# Substitutions in an antibody Fv against antihemorrhagic factor jMSF

Target, a cystatin fetuin-A-type domain of jMSF from Gloydius blomhoffii: VRGDLECDDREAKEWADQAVRYINEHKLHEYKQALNVIKNIVVVPWNGDLVAVFLKLNLLETECHVLDPTPVEKCTIRPQQNHAVEMDCDAKIMFDVETFKQDVFVKCH

Starting Fv: VH: QVQLQESGPGLVKPSQTLSLTCSFSGFSLNENTNGVGWIRQPSGKGLEWLAHIAYDDDKVYNPSLKSRLTISKDTSKNQVSLKITSVTAADTAVYFCARGTPGIELLKSWGQGTLVTVSS VL: DIQMTQSTSSLSASVGDRVTITCRASQSIRDSLNWYQQKPGKAVKLLIYWATVLLSGVPSRFSGSGSGTDYTLTISSLQQEDFATYFCQQTRTEHWTFGQGTKLEIK

Computed backbone of the complex, before any changes:
Amino acid sequence: VRGDLECDDREAKEWADQAVRYINEHKLHEYKQALNVIKNIVVVPWNGDLVAVFLKLNLLETECHVLDPTPVEKCTIRPQQNHAVEMDCDAKIMFDVETFKQDVFVKCH
Amino acid sequence: QVQLQESGPGLVKPSQTLSLTCSFSGFSLNENTNGVGWIRQPSGKGLEWLAHIAYDDDKVYNPSLKSRLTISKDTSKNQVSLKITSVTAADTAVYFCARGTPGIELLKSWGQGTLVTVSS
Amino acid sequence: DIQMTQSTSSLSASVGDRVTITCRASQSIRDSLNWYQQKPGKAVKLLIYWATVLLSGVPSRFSGSGSGTDYTLTISSLQQEDFATYFCQQTRTEHWTFGQGTKLEIK
């Protein structure tokens, strides 16, 4: 276990961004989601070449439809007065250090 | 199989701009886990990281050299370039490019390096 | 900016010896540390990431340890092919820095 990793570390944000990118690219929701808070991260080197990353994320809905080519970082966060939806997601990333290939698994609530 | 190859001018005169190209195969900067960094090593000395560029065009520069450095990519050609302006003898070094990933922040595959000498 | 110091620039040892190479950070880097091996005429090779994780294909005689600011690379039984220069690298910040290197010479 990577025991000294904190949710506010730059490394943690890079992993979380990969999960959010997967969510938006695979059109799991009608509108693009932006990262709000990393609630938890656990990183486990499964063996020397395979890394498992477990994330609990809080996301905010943007005003960009998921089919909009606009990058999510340029999308306006939906105002709370329009019932902006916070959403919690659990994500798992399996990353291969030799090939740099990854698999992402996501369940949102 | 991943391979990276540096190319550069060999010899550059002081005050000129040094241009380097990293040509690679076995991966693409279209893939969201990839990036390329530049590292140099003066003769008999340690390694100094210069810059890296990610698949999404995110760029990071060594702050002590940032005003002189420009990194860019051409994804369709599998190339990354580095320019260093206003070179001096202190820029004489072997220059390496390497494949890395933002998540773990490591340099997995390195080129063999290319020597650049700054001399009158 | 985080400075990495390898206080020993050169070590001599015999085949079979246990060798340790140290690396110190100017502030805590929370295991964001890689070890690399450089041999003349060969590409630099990543050995260890996150201070302790050994890549497959790297001989098990190599290991990493430490925490906070103090880290070590250990070779438990030195072999002829381990003659090389070893560098640590911090990745705690986006502005990566390397130690100066420790050249391991075999007697």
């Amino acid at each position: 276990v990577r025991g000294d990793l904190e949710c506010d570390d730059r490394e943690a944000k890079e992993w979380a961004d990969q999960a959010v990118r997967y969510i938006n690219e695979h059109k799991l929701h009608e509108y693009k989601q932006a990262l709000n808070v990393i609630k938890n991260i656990v990183v486990v080197p499964w063996n020397g070449d395979l890394v498992a990353v477990f994330l609990k994320l809080n996301l905010l809905e943007t005003e960009c439809h998921v089919l909009d080519p606009t990058p999510v970082e340029k999308c306006t966060i939906r105002p709370q007065q329009n019932h902006a939806v916070e959403m919690d997601c659990d994500a798992k990333i399996m990353f291969d250090v030799e090939t740099f290939k990854q698999d992402v698994f996501v369940k949102c609530h | 199989q991943v391979q990276l190859q540096e190319s550069g001018p060999g010899l550059v005169k002081p005050s000129q701009t040094l241009s380097l190209t990293c040509s690679f195969s076995g991966f693409s900067l279209n893939e969201n886990t990839n990036g390329v960094g530049w590292i140099r090593q003066p003769s008999g000395k340690g390694l100094e990281w210069l810059a890296h560029i990610a698949y999404d065009d995110d760029k990071v520069y060594n702050p002590s050299l940032k005003s002189r450095l420009t990194i860019s990519k051409d994804t369709s050609k599998n190339q990354v370039s580095l320019k260093i302006t206003s070179v001096t003898a202190a820029d004489t070094a072997v220059y390496f490019c390497a494949r890395g990933t933002p998540g773990i922040e490591l340099l997995k595959s390195w080129g063999q390096g290319t020597l650049v000498t700054v001399s009158s | 900016d985080i400075q990495m110091t390898q206080s020993t620039s050169s070590l001599s040892a015999s085949v079979g010896d246990r060798v340790t190479i140290t690396c110190r950070a100017s502030q805590s880097i929370r295991d964001s540390l890689n070890w690399y091996q450089q041999k003349p005429g060969k590409a630099v090779k990543l050995l260890i990431y996150w201070a302790t994780v050994l890549l497959s294909g790297v001989p098990s005689r190599f290991s990493g340890s430490g925490s906070g600011t103090d880290y070590t690379l250990t070779i438990s039984s030195l072999q002829q092919e381990d003659f090389a220069t070893y560098f640590c690298q911090q990745t705690r910040t986006e502005h990566w820095t390397f130690g100066q290197g420790t050249k391991l010479e075999i007697k």

The site combined a helical face spanning R10 to E25, nonpolar residues around V51 and F100, and loops rich in acidic side chains. Heavy CDR-H3 reached from target R10 to F100, while the light chain covered the target's N-terminal segment and its V43 to V51 stretch.

Binder residues are marked heavy or light, and all others belong to the target. Numbering is sequential along each chain. All structures and effects on binding were computed rather than measured.

## Light L55Y/T93W

The predicted verdict on light L55Y/T93W was strongly detrimental. Light Y55 still rested on V97 and added a hydrogen bond to E98, but light W93 lost the threonine's backbone hydrogen bond to R10. Heavy-chain contacts with W15, Q18 and F100 also disappeared. Neither substitution was tested alone, so the damage could not be assigned.

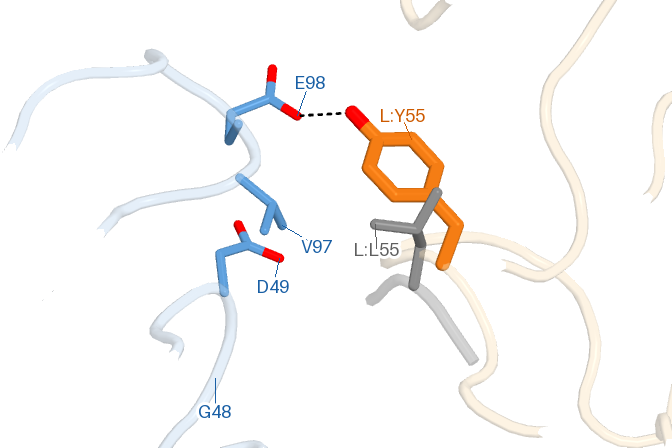
Light L55Y near target V97 and E98, with the old side chain gray, the new one orange and target residues blue. The close-ups each come from a single predicted structure, whose polar contacts are dashed; only those that persist from model to model count as bonds in the text.

## Heavy E105Y/light V53T

In short, heavy E105Y/light V53T gave better predicted binding and became the parent sequence. Heavy E105 had formed a salt bridge with R10 while lying close to acidic E14. The tyrosine lay against R10 and hydrogen-bonded to it, whereas light T53 loosened the contact with P45. Relief of charge repulsion was a plausible cause, though the substitutions were not separated.

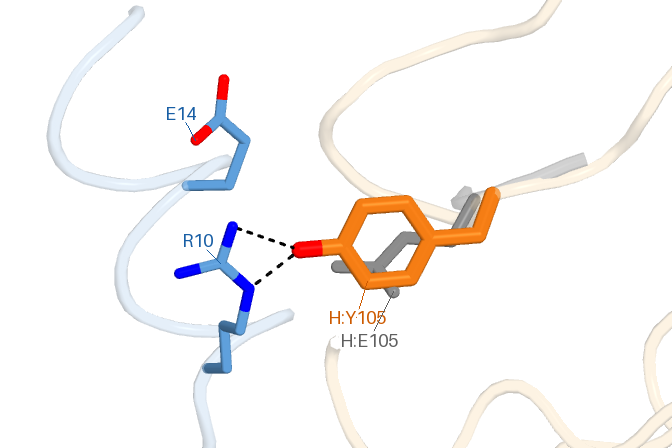
Heavy E105Y beside target R10 and E14.

## Light S56Y

Given light S56Y, modelled binding stayed level, and the parent sequence was kept. The backbone hydrogen bond to D49 survived, while the serine's side-chain bond gave way to ring packing on the same residue, apparently an even exchange.

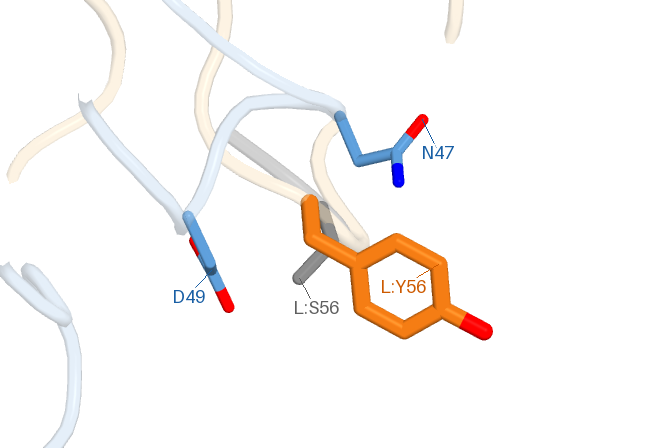
Light S56Y with target N47 and D49.

## Heavy T33G/Y105D

With heavy T33G/Y105D, predicted affinity decreased relative to the parent sequence. Heavy T33 had nestled against F95, F100 and Q102 and hydrogen-bonded to the F100 backbone; glycine only grazed the target. Heavy D105 restored a salt bridge to R10 but gave up the tyrosine's packing. Either loss could have explained the decline.

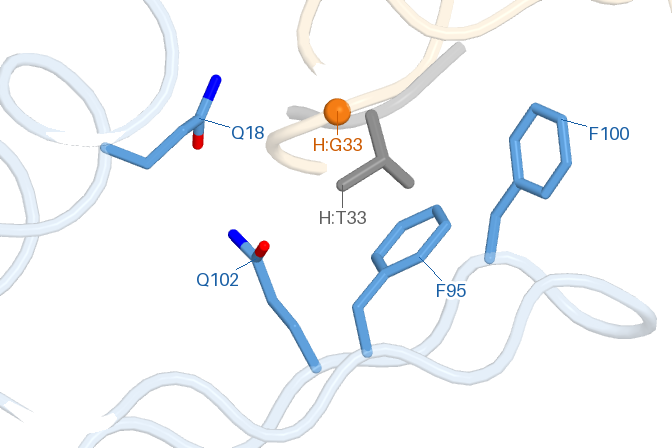
Heavy T33G among target Q18, F95, F100 and Q102.

## Heavy T101M

Heavy T101M was computed to be detrimental. Methionine kept the threonine's contacts with F95 and F100 and extended to W15 and Q18. However, heavy L106 came away from V97 and F100, and heavy Y55 stopped packing against R21. The extra reach may have been paid for elsewhere in the interface.

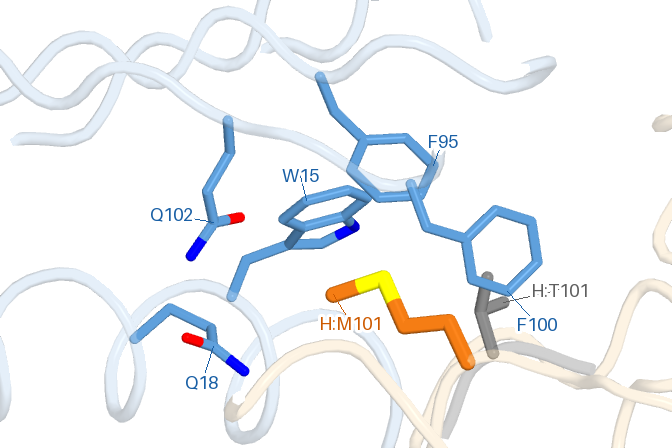
Heavy T101M with target W15, Q18, F95 and F100.

## Heavy R99V/Y105W

For heavy R99V/Y105W, the prediction was slightly worse binding. Heavy V99 still touched F100 but could not replace the arginine's hydrogen bond to the T99 backbone. Heavy W105 scarcely met R10, which the tyrosine had held through both packing and a hydrogen bond. Both positions gave something up, and their shares remained unresolved.

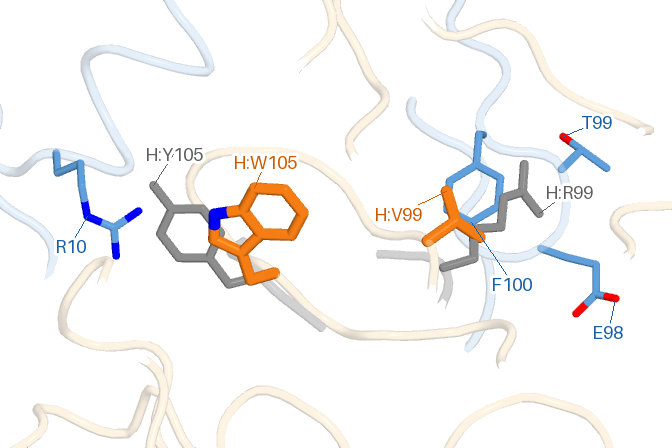
Heavy R99V/Y105W with target R10, T99 and F100.

## Heavy N32P

Expected binding held steady with heavy N32P, which was not adopted. Proline preserved the backbone hydrogen bond to Q18 and leaned on R21, while heavy Y55 lost its own packing there. The asparagine side chain thus seemed dispensable in this parent sequence.

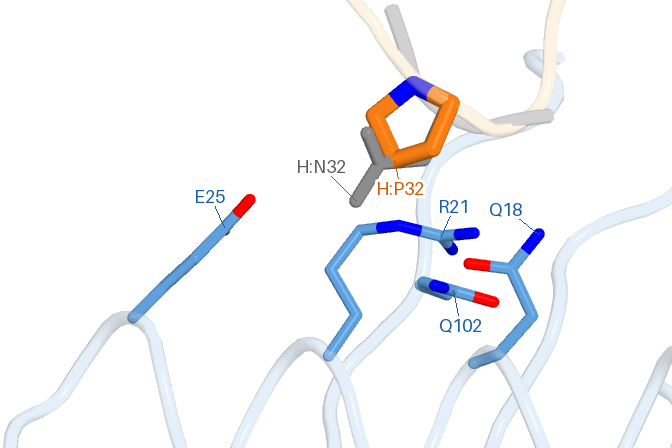
Heavy N32P near target Q18 and R21.

## Heavy T101W/K108R

The heavy T101W/K108R mutant roughly matched the parent sequence in predicted affinity and was not carried forward. Heavy W101 stayed on F100 but exchanged F95 for Q18. Heavy R108 preserved the lysine's salt bridge to E98 and its contact with F100, and also lay against V97. Both substitutions may have been tolerated, or one may have offset the other.

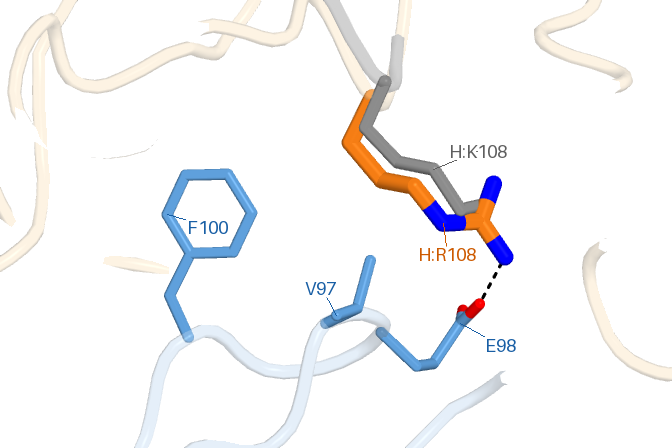
Heavy K108R beside target V97, E98 and F100.

## Heavy R99I

The computed verdict on heavy R99I was inconsequential, and the arginine stayed. Isoleucine kept the F100 contact without the hydrogen bond to the T99 backbone. Heavy T33 let go of F95 and F100 as heavy V2 and heavy N32 engaged F100, a rearrangement that may have covered the loss.

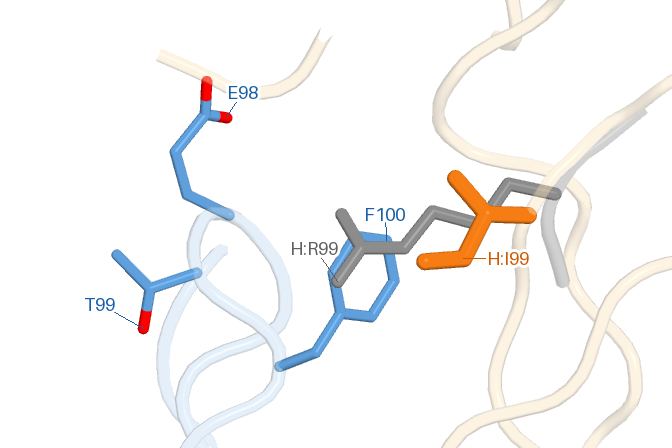
Heavy R99I with target E98, T99 and F100.

## Light W50R

Light W50R came down to worse predicted binding. The tryptophan had spread across R2, V43, P45 and V51. Arginine abandoned that surface for a contact with G3 and a salt bridge to E11, and heavy Y105 stopped packing against R10. A new charge pair apparently could not replace a broad ring on this largely nonpolar patch.

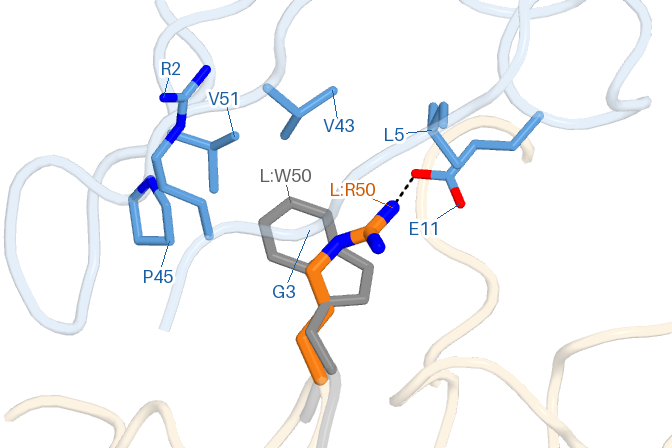
Light W50R among target R2, G3, E11, V43, P45 and V51.

## Heavy N34Y/light L54H

Modelled binding dropped with heavy N34Y/light L54H. Heavy N34 had only brushed F100, whereas the tyrosine packed against Q18 and Q102 and hydrogen-bonded to both. Light H54 remained peripheral, like the leucine. Meanwhile heavy T33 lost F95 and F100, but that also happened in the neutral heavy R99I mutant, so the contacts did not clearly explain the drop.

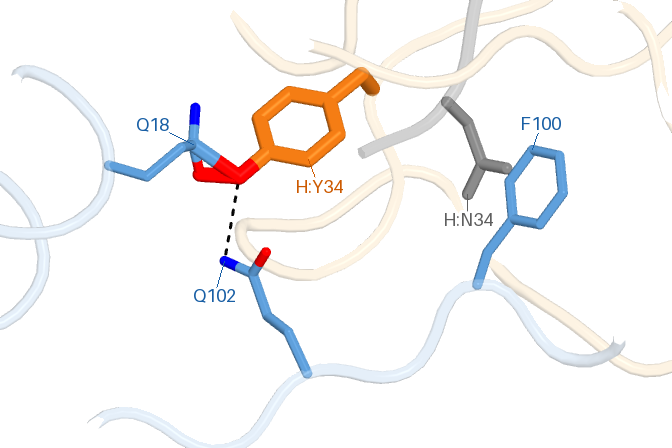
Heavy N34Y with target Q18, F100 and Q102.

## Light D31W/L54K

Predicted affinity for light D31W/L54K was about that of the parent sequence, which was retained. Light W31 settled on G3, which the aspartate had hardly reached, and light K54 stayed at the fringe near N47 and G48. Heavy Y55 lost a hydrogen bond to R21 and light Y49 left V51, perhaps cancelling any gain.

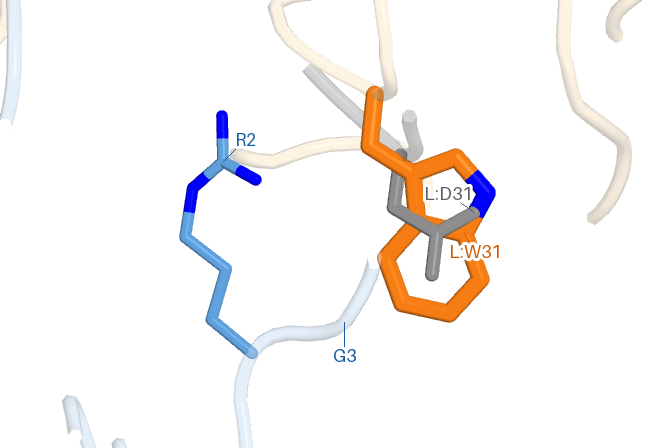
Light D31W beside target R2 and G3.

## Heavy T101H/P102T

Heavy T101H/P102T was predicted to be beneficial and became the parent sequence. Histidine sat on F95 and F100 as threonine had, and heavy T102, like the proline, made only glancing contact. Heavy T33 even lost some packing. The contacts did not account for the improvement; a better fit or conformation of CDR-H3 was possible, but neither substitution could be credited alone.

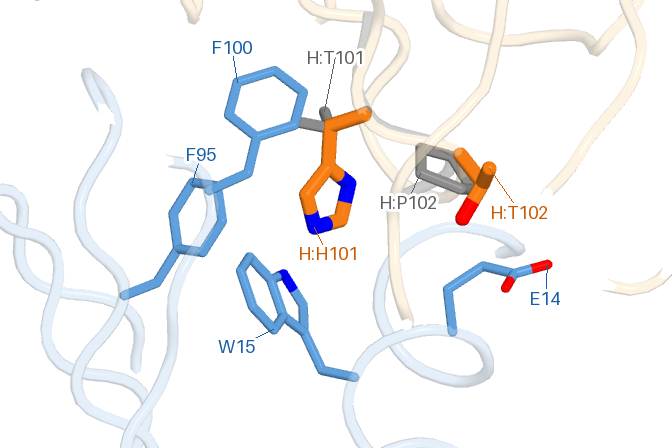
Heavy T101H/P102T with target E14, W15, F95 and F100.

## Heavy G103R

The forecast for heavy G103R was worse predicted binding. Arginine kept the glycine's backbone hydrogen bond to R10, lay along E14, W15 and Q18, and hydrogen-bonded to Q18 and Q102. Yet light W50 lost its packing on E11, and light T53 left P45. Bulk against the helix may have disturbed the seating of the light chain.

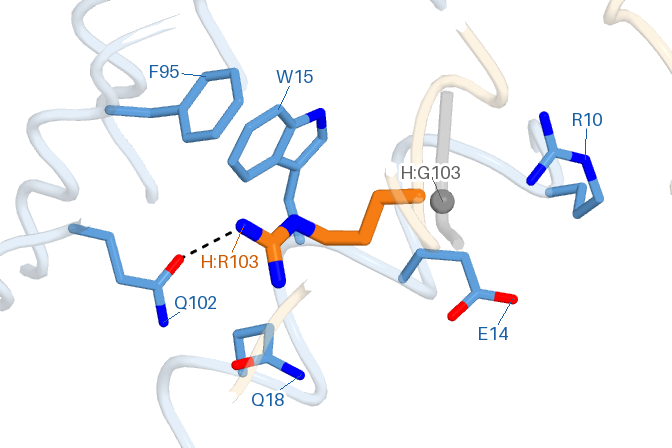
Heavy G103R among target R10, E14, W15, Q18 and Q102.

## Light D31L

Given light D31L, computed binding rose slightly, and the substitution was carried forward. The aspartate had sat near the like charge of D4, whereas leucine packed against G3 and D4. No other contacts changed, which suggested a local benefit from replacing repulsion with modest packing.

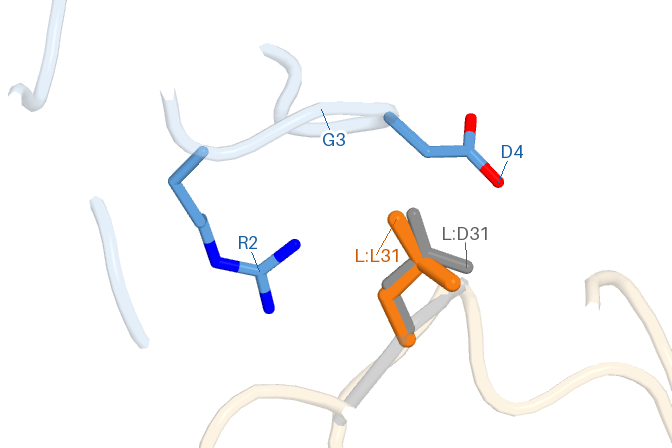
Light D31L beside target R2, G3 and D4.

## Heavy G103R/Y105P

With heavy G103R/Y105P, predicted affinity fell far below that of the parent sequence. Heavy R103 contacted E14 and Q18 but lost the backbone hydrogen bond to R10 and approached positively charged R21. Heavy P105 made no lasting contact where tyrosine had rested on R10. The arginine had already been unfavorable alone, and proline probably compounded this by removing the ring and constraining the loop.

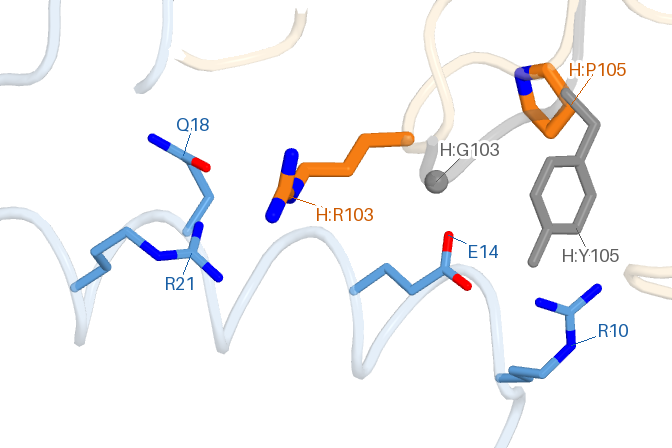
Heavy G103R/Y105P with target R10, E14, Q18 and R21.

## The resulting design and the target's preferences

The best design carried heavy T101H/P102T/E105Y and light D31L/V53T. It was predicted to bind far better than the starting Fv, with a confidently modelled interface.

Final Fv: VH: QVQLQESGPGLVKPSQTLSLTCSFSGFSLNENTNGVGWIRQPSGKGLEWLAHIAYDDDKVYNPSLKSRLTISKDTSKNQVSLKITSVTAADTAVYFCARGHTGIYLLKSWGQGTLVTVSS VL: DIQMTQSTSSLSASVGDRVTITCRASQSIRLSLNWYQQKPGKAVKLLIYWATTLLSGVPSRFSGSGSGTDYTLTISSLQQEDFATYFCQQTRTEHWTFGQGTKLEIK

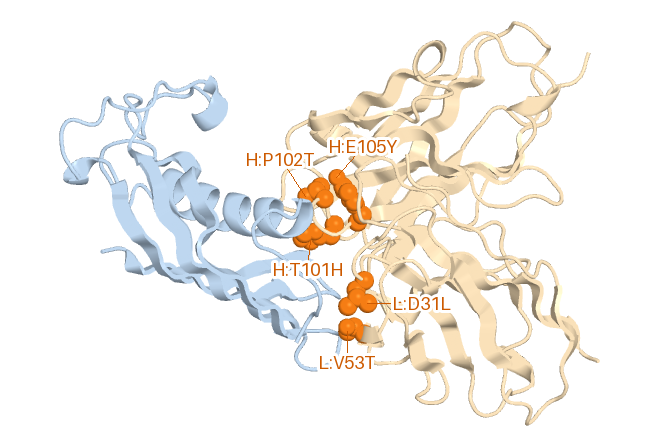
The whole final complex, with the target pale blue, the binder pale orange and side chains that differ from the start as orange spheres.

The predictions favored covering two nonpolar patches. Around F95, V97 and F100, the packing came from heavy R99, H101, L106 and K108, joined by light Y49 and L55. On V43, P45 and V51, the broad aromatic ring of light W50 was preferred to arginine. Heavy position 101 followed no simple size rule: methionine hurt, while tryptophan was tolerated in one pair and histidine belonged to an improving pair.

Between the patches, R10 was held by the ring of heavy Y105 and by backbone hydrogen bonds from heavy G103 and light T91 and R92. Near the target's acids, the favored designs had neutral side chains at heavy 105 and light 31. They also kept basic partners: light R30 for E6 and D9, light R92 for D9, and heavy K108 for E98, although those charges were never removed to test them. Heavy positions 32 and 99 and light position 56 each tolerated a single substitution.

The predictions argued against arginine in place of heavy G103 or light W50. On the weaker evidence of paired substitutions, they also favored keeping heavy T33, N34 and Y105 and light L55 and T93. Added contacts alone were a poor guide, since larger side chains often gained them while other parts of the interface let go.